# Point mutations in a minibinder against a putative HNH endonuclease

The target is a putative HNH endonuclease from Markadamsvirinae.

Target sequence: MKHKPLPDYEYLVQRFSYNEETGELIWKEIEVKVYQHKSWNTKYAGKPAGTCNKSSGYLQVILDGVKYYYSRIVWKLITGEDPGEFEVDHIDLDKSNHKRDNLRLTTRSQNNKNKAPKSNTGERYITLTKYNTYLVQWNNPELGTTEYLGTCKSLEEAKSLREARITESRT

Starting minibinder sequence (65 residues): DLSEYPKMTTDELRAHAENAELVLAFLGQPPQSNSPPVLPVRAEARDWWQEHLDAVRAELARRAQ

Structure prediction before any mutation:
Amino acid sequence: MKHKPLPDYEYLVQRFSYNEETGELIWKEIEVKVYQHKSWNTKYAGKPAGTCNKSSGYLQVILDGVKYYYSRIVWKLITGEDPGEFEVDHIDLDKSNHKRDNLRLTTRSQNNKNKAPKSNTGERYITLTKYNTYLVQWNNPELGTTEYLGTCKSLEEAKSLREARITESRT
Amino acid sequence: DLSEYPKMTTDELRAHAENAELVLAFLGQPPQSNSPPVLPVRAEARDWWQEHLDAVRAELARRAQ
């Protein structure tokens, strides 16, 4: 799916300020030409922009009746460039953290891989069995193999086993 | 904040380096606009990601000794 083009950089600067300390977009005052502009300024100017899309968890901004991803607005404000075909995502996985050092570019293919299928527990590599135990399996897609790490009676124990294997693979 | 890199795992550092490299490649292509306000912002962004990539690489190199 193609991303809609973002507004021009100069327009974004007219409509938002970006707080470097918090990563937040703040609405700027608009030029008052009709009463509705004055009403809008009273309600929104100087206040945080954006709302959470409950289905995706991503923040959105409605600008002139058009919905944009919050992260893409921030990206263009801090780089001057529309991210285009790239996705803008969050390094710490906190979709509300738009500090400059937390934003990364990904491709759609990379983004899909990073959303590895969640098991029935919602935890990567951890499956709740029909015996009410937690099966921990490490999948290696490069070798096409699955490594059995253990079966645990609690989710916490299973998470510990997963994290130990993840740490081992990164060294 | 450059002071955070010594506190990160090696895998986290590699992820930051990979991202910074991708961002710099993205910003190394011809600009989408040569509008006067865009070019300085774009240049500042390239400097920022380069500085951070250098810091991450320095920390990775320190750990490899």
């Amino acid at each position: 799916m193609k991303h809609k083009p973002l507004p021009d950089y100069e327009y974004l600067v007219q409509r938002f300020s970006y707080n470097e300390e918090t990563g937040e977009l703040i609405w700027k005052e608009i030029e008052v030409k009709v009463y509705q502009h004055k009403s809008w300024n009273t309600k929104y100017a100087g206040k945080p922009a954006g709302t959470c899309n409950k289905s995706s968890g991503y923040l959105q901004v409605i600008l002139d009746g058009v919905k944009y991803y919050y992260s893409r607005i921030v990206w263009k404000l801090i780089t001057g460039e529309d991210p285009g075909e790239f996705e803008v995502d969050h390094i710490d996985l906190d979709k509300s953290n738009h500090k400059r050092d937390n934003l990364r570019l990904t491709t759609r293919s990379q983004n899909n891989k990073n959303k590895a299928p969640k098991s029935n527990t919602g935890e990567r590599y951890i499956t709740l069995t029909k015996y009410n135990t937690y099966l921990v399996q490490w999948n290696n897609p490069e070798l096409g193999t699955t490594e059995y790490l253990g079966t645990c009676k609690s989710l916490e124990e299973a998470k510990s086993l997963r994290e130990a294997r993840i740490t081992e693979s990164r060294t | 904040d450059l002071s955070e890199y010594p506190k990160m795992t090696t895998d986290e550092l590699r992820a930051h380096a990979e991202n910074a490299e991708l961002v710099l490649a993205f910003l190394g292509q011809p600009p989408q606009s040569n509008s006067p306000p865009v070019l300085p912002v774009r240049a500042e962004a390239r400097d920022w990601w380069q500085e951070h990539l250098d810091a991450v690489r320095a920390e990775l190199a320190r750990r490899a000794q």

All structures and effects on binding described here are computed, and none has been tested experimentally.

## 1. Q29R

Q29R, in a binder loop, is predicted to strengthen binding relative to the starting design. The glutamine has no persistent partner on the target, and the arginine only grazes target F86. The binder also shifts, and its L22 stops packing against F86. These contacts do not readily explain the gain. Q29R is carried forward as the parent sequence.

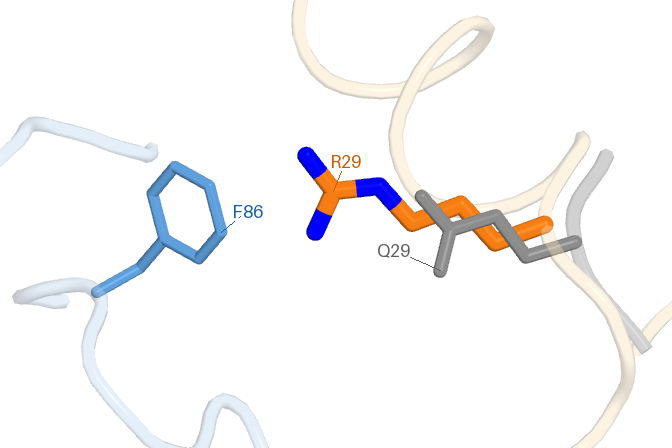
Binder mutation Q29R beside target F86, with the old side chain in gray, the new one in orange and the target in blue. Dashes in these pictures mark polar contacts in a single prediction; the text follows the consensus of the predictions, so the two can differ.

## 2. F26L

In binder helix 2, F26L is expected to reduce affinity sharply compared with the parent sequence. The phenylalanine lies against target W75, E81, P83, F86 and L105, a mostly nonpolar surface. Leucine makes only glancing contact with F86 and L105, and the binder moves. Although hydrophobic, it probably lacks the reach and flat face needed to cover this patch.

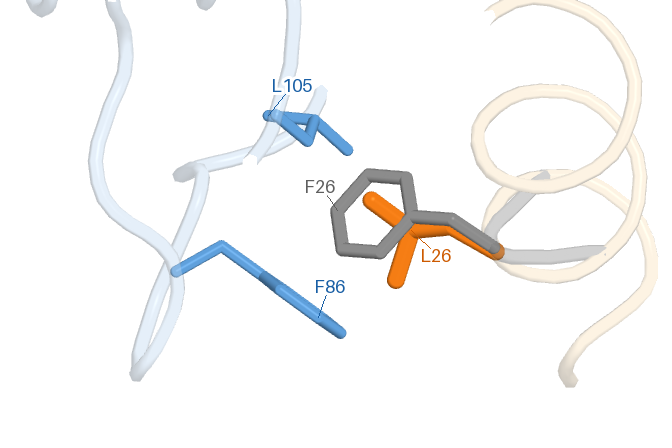
F26L with target F86 and L105, the parent binder superimposed on the new pose.

## 3. W48F

The helix 3 mutation W48F is predicted to be neutral. Phenylalanine rests against target R100 and D101 just as tryptophan does, and binder V41 gains contact with target I78. A smaller aromatic ring thus appears sufficient, with no evident need for the indole nitrogen. Without a gain, the mutation is not carried forward.

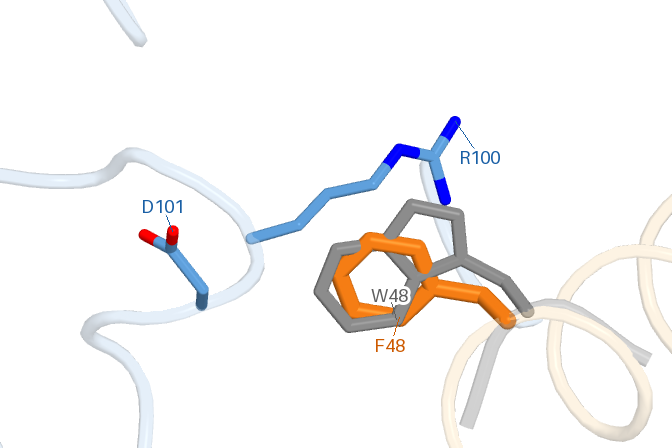
W48F alongside target R100 and D101.

## 4. R42L

R42L, also in helix 3, is predicted to be strongly deleterious. In the parent sequence, the arginine lies along target E81 and forms a salt bridge with it. The candidate cannot be placed reliably on the target, so its contacts are unknown. Leucine has no charge to pair with the carboxylate, which plausibly accounts for the loss.

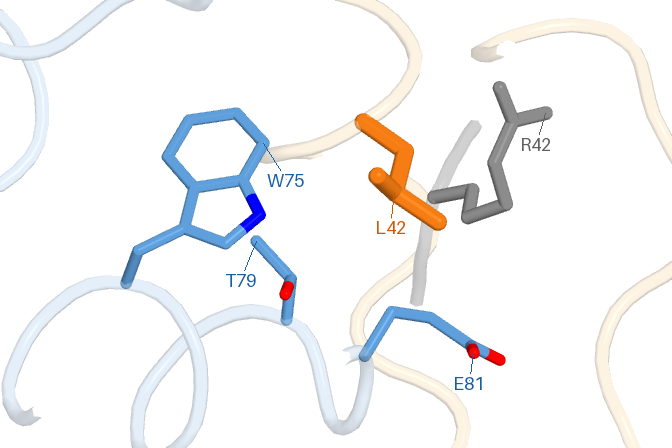
R42L with target W75, T79 and E81.

## 5. R42N

A polar replacement at the same position, R42N, is predicted to weaken binding greatly. The salt bridge to target E81 gives way to a hydrogen bond with the backbone of target T79. In the shifted complex, binder L39 meets target Y9, but binder Q32 loses its packing and hydrogen bonds with E81. Together with R42L, this suggests that the site calls for a long, positively charged side chain.

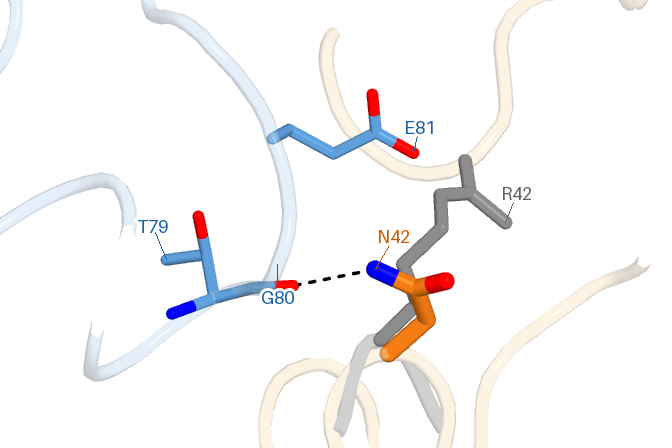
R42N with target T79, G80 and E81, the parent binder overlaid on the new pose.

## 6. P31L

The loop mutation P31L is expected to reduce affinity. Proline and leucine both merely brush target E81, but the neighboring binder Q32 loses its side-chain hydrogen bond to that residue. Since direct contact hardly changes, the cost may be conformational: proline restricts the backbone and could help hold the loop in shape.

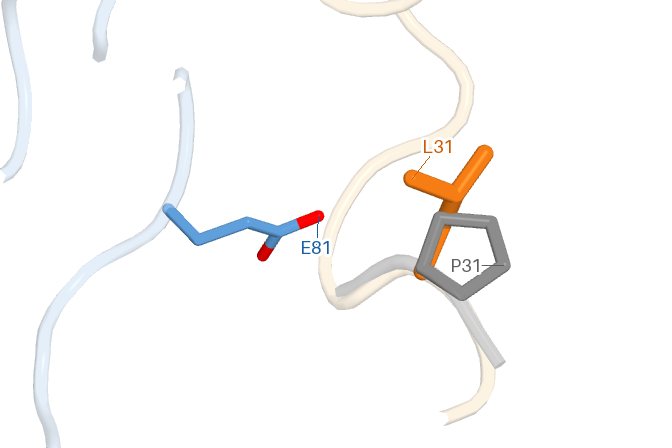
P31L next to target E81.

## 7. F26Y

F26Y adds a hydroxyl to the helix 2 ring and is predicted to be deleterious. Tyrosine forms a hydrogen bond with the backbone of target D82 and stays against target F86 and L105. However, the binder is displaced, and packing with target W75, E81 and P83 disappears. Accommodating the hydroxyl seems to cost more in nonpolar fit than the new bond returns.

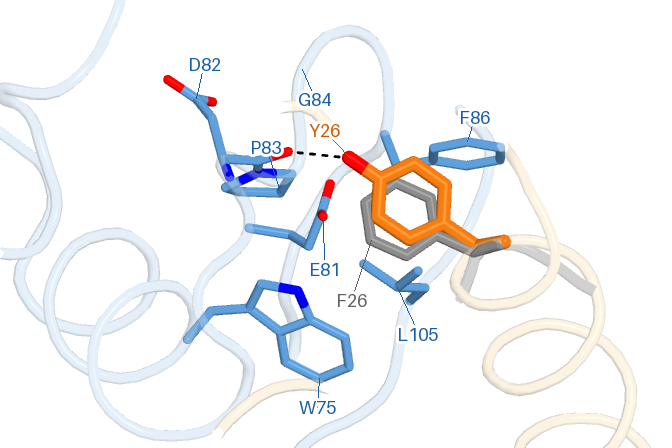
F26Y among target W75, E81, D82, P83, F86 and L105, with the parent binder aligned to the new pose.

## 8. V41S

A large drop in affinity is expected for V41S in helix 3. Valine sits against target Y9 and T79, where its branched hydrocarbon suits the aromatic ring and the threonine methyl group. No dependable bound arrangement emerges for the serine candidate. A smaller, polar side chain would presumably leave this surface poorly covered.

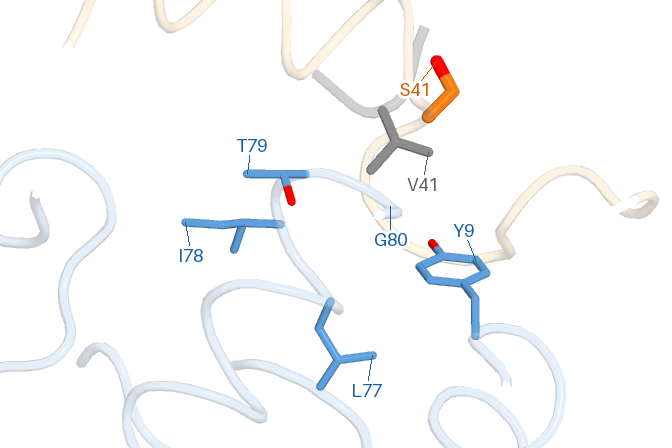
V41S with target Y9, L77, I78, T79 and G80.

## 9. Q32F

Q32F, in the binder loop, is predicted to weaken binding. Glutamine packs against target E81 and D82, and forms hydrogen bonds with E81 and the D82 backbone. With phenylalanine, only the bond from the binder backbone to E81 remains. The lost contacts need not be the cause, as a bulky, rigid ring may itself fit poorly beside this acidic stretch.

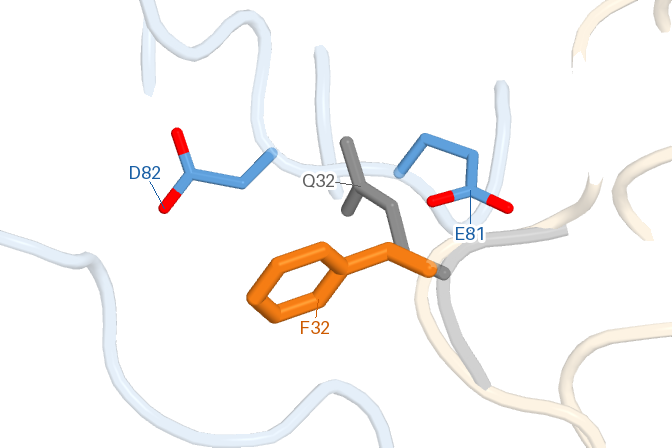
Q32F near target E81 and D82.

## 10. Q32M

Q32M is expected to leave affinity essentially unchanged. Methionine keeps none of the glutamine's contacts with target E81 and D82. Elsewhere, binder L27 gains packing with target T79, and binder V38 forms a backbone-to-backbone hydrogen bond with target G80. Binder P37 trades target Y9 and E10 for E81, while binder S35 loses its hydrogen bond to E10. The new contacts may offset the losses, a compensation not seen with phenylalanine. The parent sequence retains Q32.

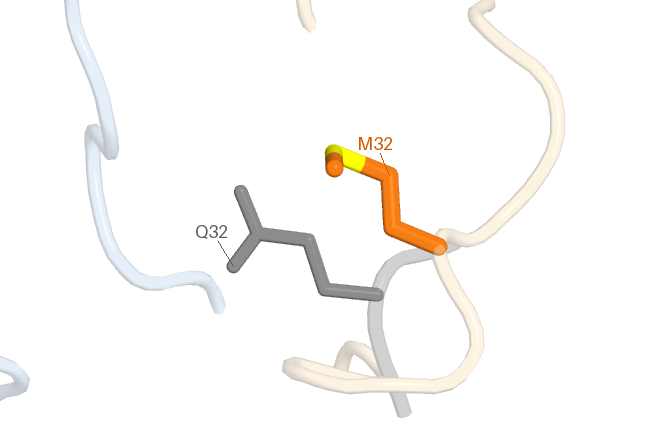
Q32M with the parent binder superimposed on the new pose and no target residue near enough to draw.

## 11. W49L

The helix 3 candidate W49L is predicted to be strongly deleterious. Tryptophan spans target W75, I78, T79 and R100, whereas the leucine candidate has no reliably modeled position on the target. The broad indole appears to join these residues into one packing surface, which a compact aliphatic side chain is unlikely to do.

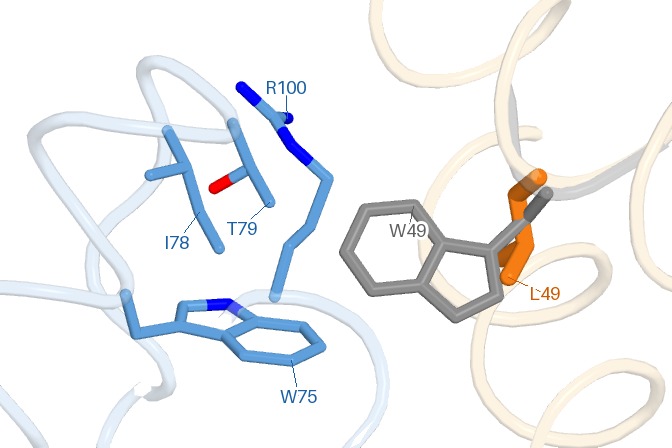
W49L placed on the parent pose, with target W75, I78, T79 and R100.

## 12. H16D

Binding is predicted to weaken greatly with H16D in helix 2. Histidine rests on target I91, while aspartate leaves it and only skims target Q110. As the binder moves, its N19 loses a hydrogen bond to the backbone of target L103. A short, charged side chain is probably a poor partner for the nonpolar isoleucine, and the disturbance seems to extend to the next helical turn.

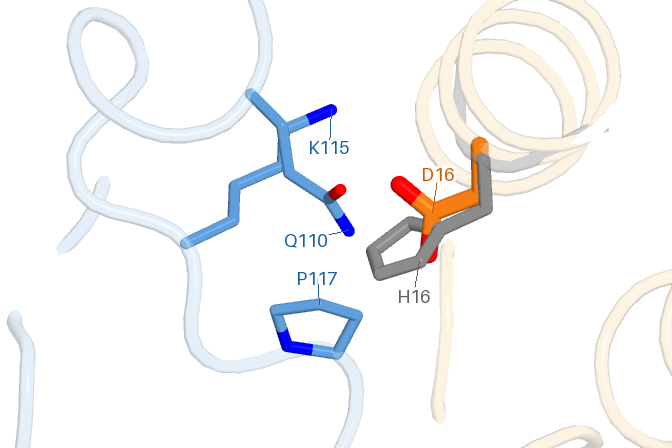
H16D with target Q110, K115 and P117, the parent binder overlaid on the new pose.

## 13. W49F

W49F keeps an aromatic ring in helix 3 and is expected to reduce affinity. Phenylalanine makes no lasting contact with the target, whereas tryptophan reaches target W75, I78, T79 and R100. The penalty is smaller than for leucine, but aromatic character alone appears insufficient. The same exchange is tolerated at binder position 48, so adjacent tryptophans can have quite different requirements.

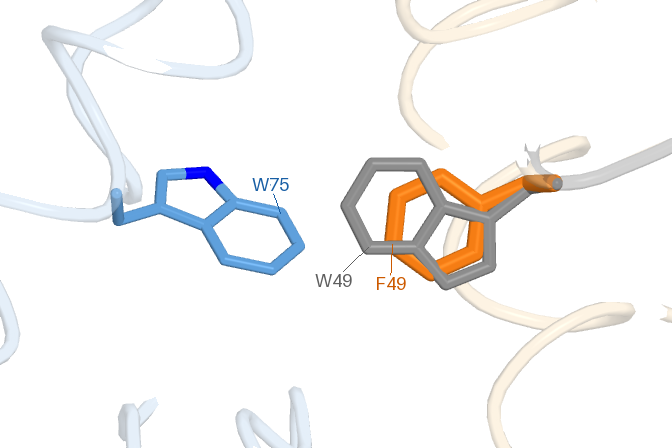
W49F beside target W75, with the parent binder aligned to the new pose.

## 14. V38W

V38W, early in helix 3, is predicted to be deleterious. Valine fits against target Y9 and G80, but tryptophan finds no stable contact. Binder Q32 also loses its hydrogen bonds to target E81, and binder P37 separates from target Y9. The indole is probably too large for this close approach and unsettles the preceding loop.

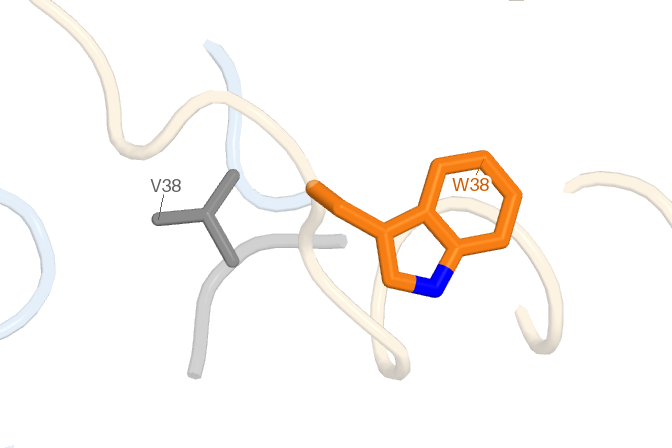
V38W with the parent binder overlaid on the new pose and no target residue within drawing distance.

## 15. F26A

Removing the helix 2 ring through F26A is expected to reduce affinity severely. The model yields no trustworthy complex, and a methyl group could scarcely replace the packing against target W75, E81, P83, F86 and L105. Taken with the leucine and tyrosine candidates, this points to a site that favors a large, wholly nonpolar ring.

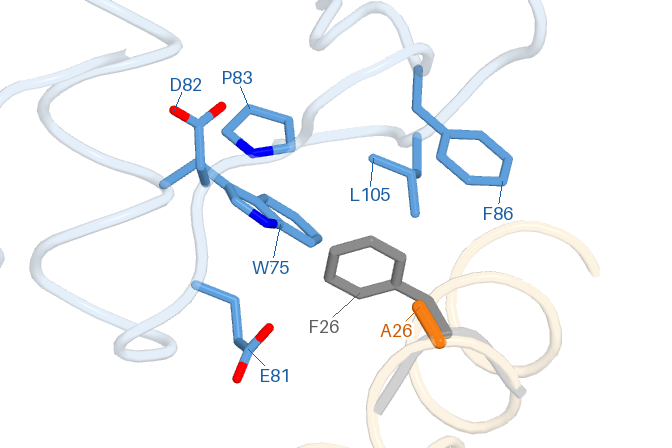
F26A placed on the parent pose, with target W75, E81, D82, P83, F86 and L105.

## 16. H16L

H16L is predicted to be neutral. The binder shifts, yet leucine maintains the packing that histidine makes with target I91. The contrast with aspartate suggests that this helix 2 position needs a side chain able to lie against a hydrophobic partner, with no special role for the imidazole. The parent sequence keeps H16.

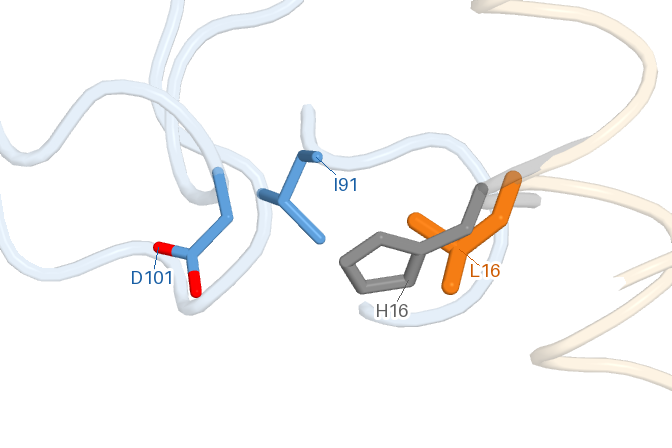
H16L alongside target I91 and D101.

## 17. P37K

P37K, in the loop just before helix 3, is expected to enhance affinity. Proline contacts target Y9 and E10, whereas lysine packs against E10 alone. Binder Q32 loses its side-chain hydrogen bond to target E81, and binder S35 loses its bond to E10. A positive charge near the glutamate may be favorable, but no salt bridge is modeled, and the contacts alone do not explain the gain. P37K joins Q29R in the parent sequence.

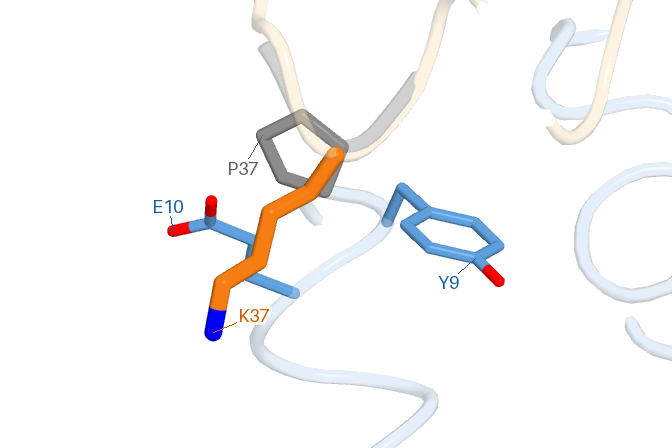
P37K with target Y9 and E10.

## 18. W49N

Relative to the updated parent sequence, W49N is predicted to weaken binding. Tryptophan here packs against target W75, T79 and R100, while asparagine holds no consistent contact. The binder shifts, and its F26 loses contact with target W75. The indole may therefore help seat helix 2 as well as helix 3. The contacts do not reveal why the penalty is milder than for leucine, which was tested in a different parent sequence.

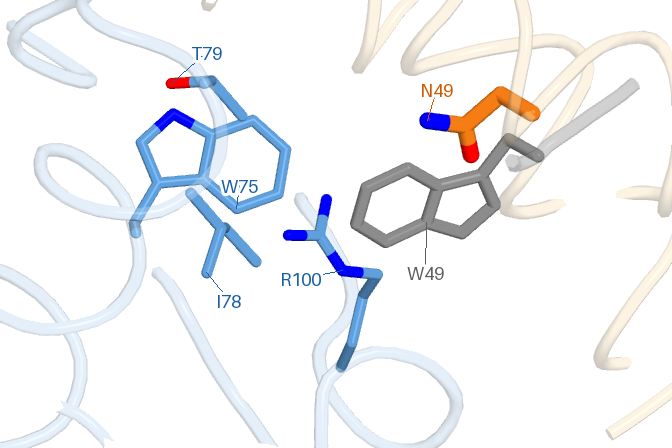
W49N with target W75, I78, T79 and R100.

## Final design and target preferences

The best design is Q29R+P37K. It is predicted to bind much more strongly than the starting design, and its interface is modeled with confidence.

Final sequence: DLSEYPKMTTDELRAHAENAELVLAFLGRPPQSNSPKVLPVRAEARDWWQEHLDAVRAELARRAQ

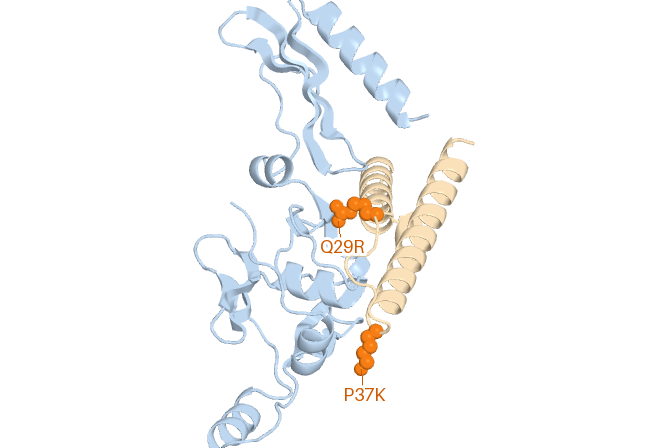
The final complex, with the target in pale blue, the binder in pale orange and the side chains that differ from the start as orange spheres.

The predictions favor a nonpolar core flanked by complementary charge. Binder F26 covers the patch around target W75, P83, F86 and L105, and binder W49 spans target W75, T79 and R100; every replacement tried at either position is unfavorable. Compact hydrophobic side chains suit binder positions 38 and 41 beside target Y9, and arginine is preferred at position 42 to pair with target E81. Binder N19, which forms hydrogen bonds with the backbone of target L103 and L105, is retained but was never varied.

There is more latitude at the margins. Binder position 16 accepts histidine or leucine, position 48 tryptophan or phenylalanine, and position 32 glutamine or methionine. In the binder loop, the predictions favor keeping P31 and placing basic residues at positions 29 and 37, although the role of their charge remains an inference.

The models argue against shrinking binder F26 or W49, adding a hydroxyl to F26, making position 41 small and polar, or replacing R42 with a shorter, neutral residue. They also disfavor aspartate opposite target I91 and bulky aromatic rings at binder positions 32 and 38.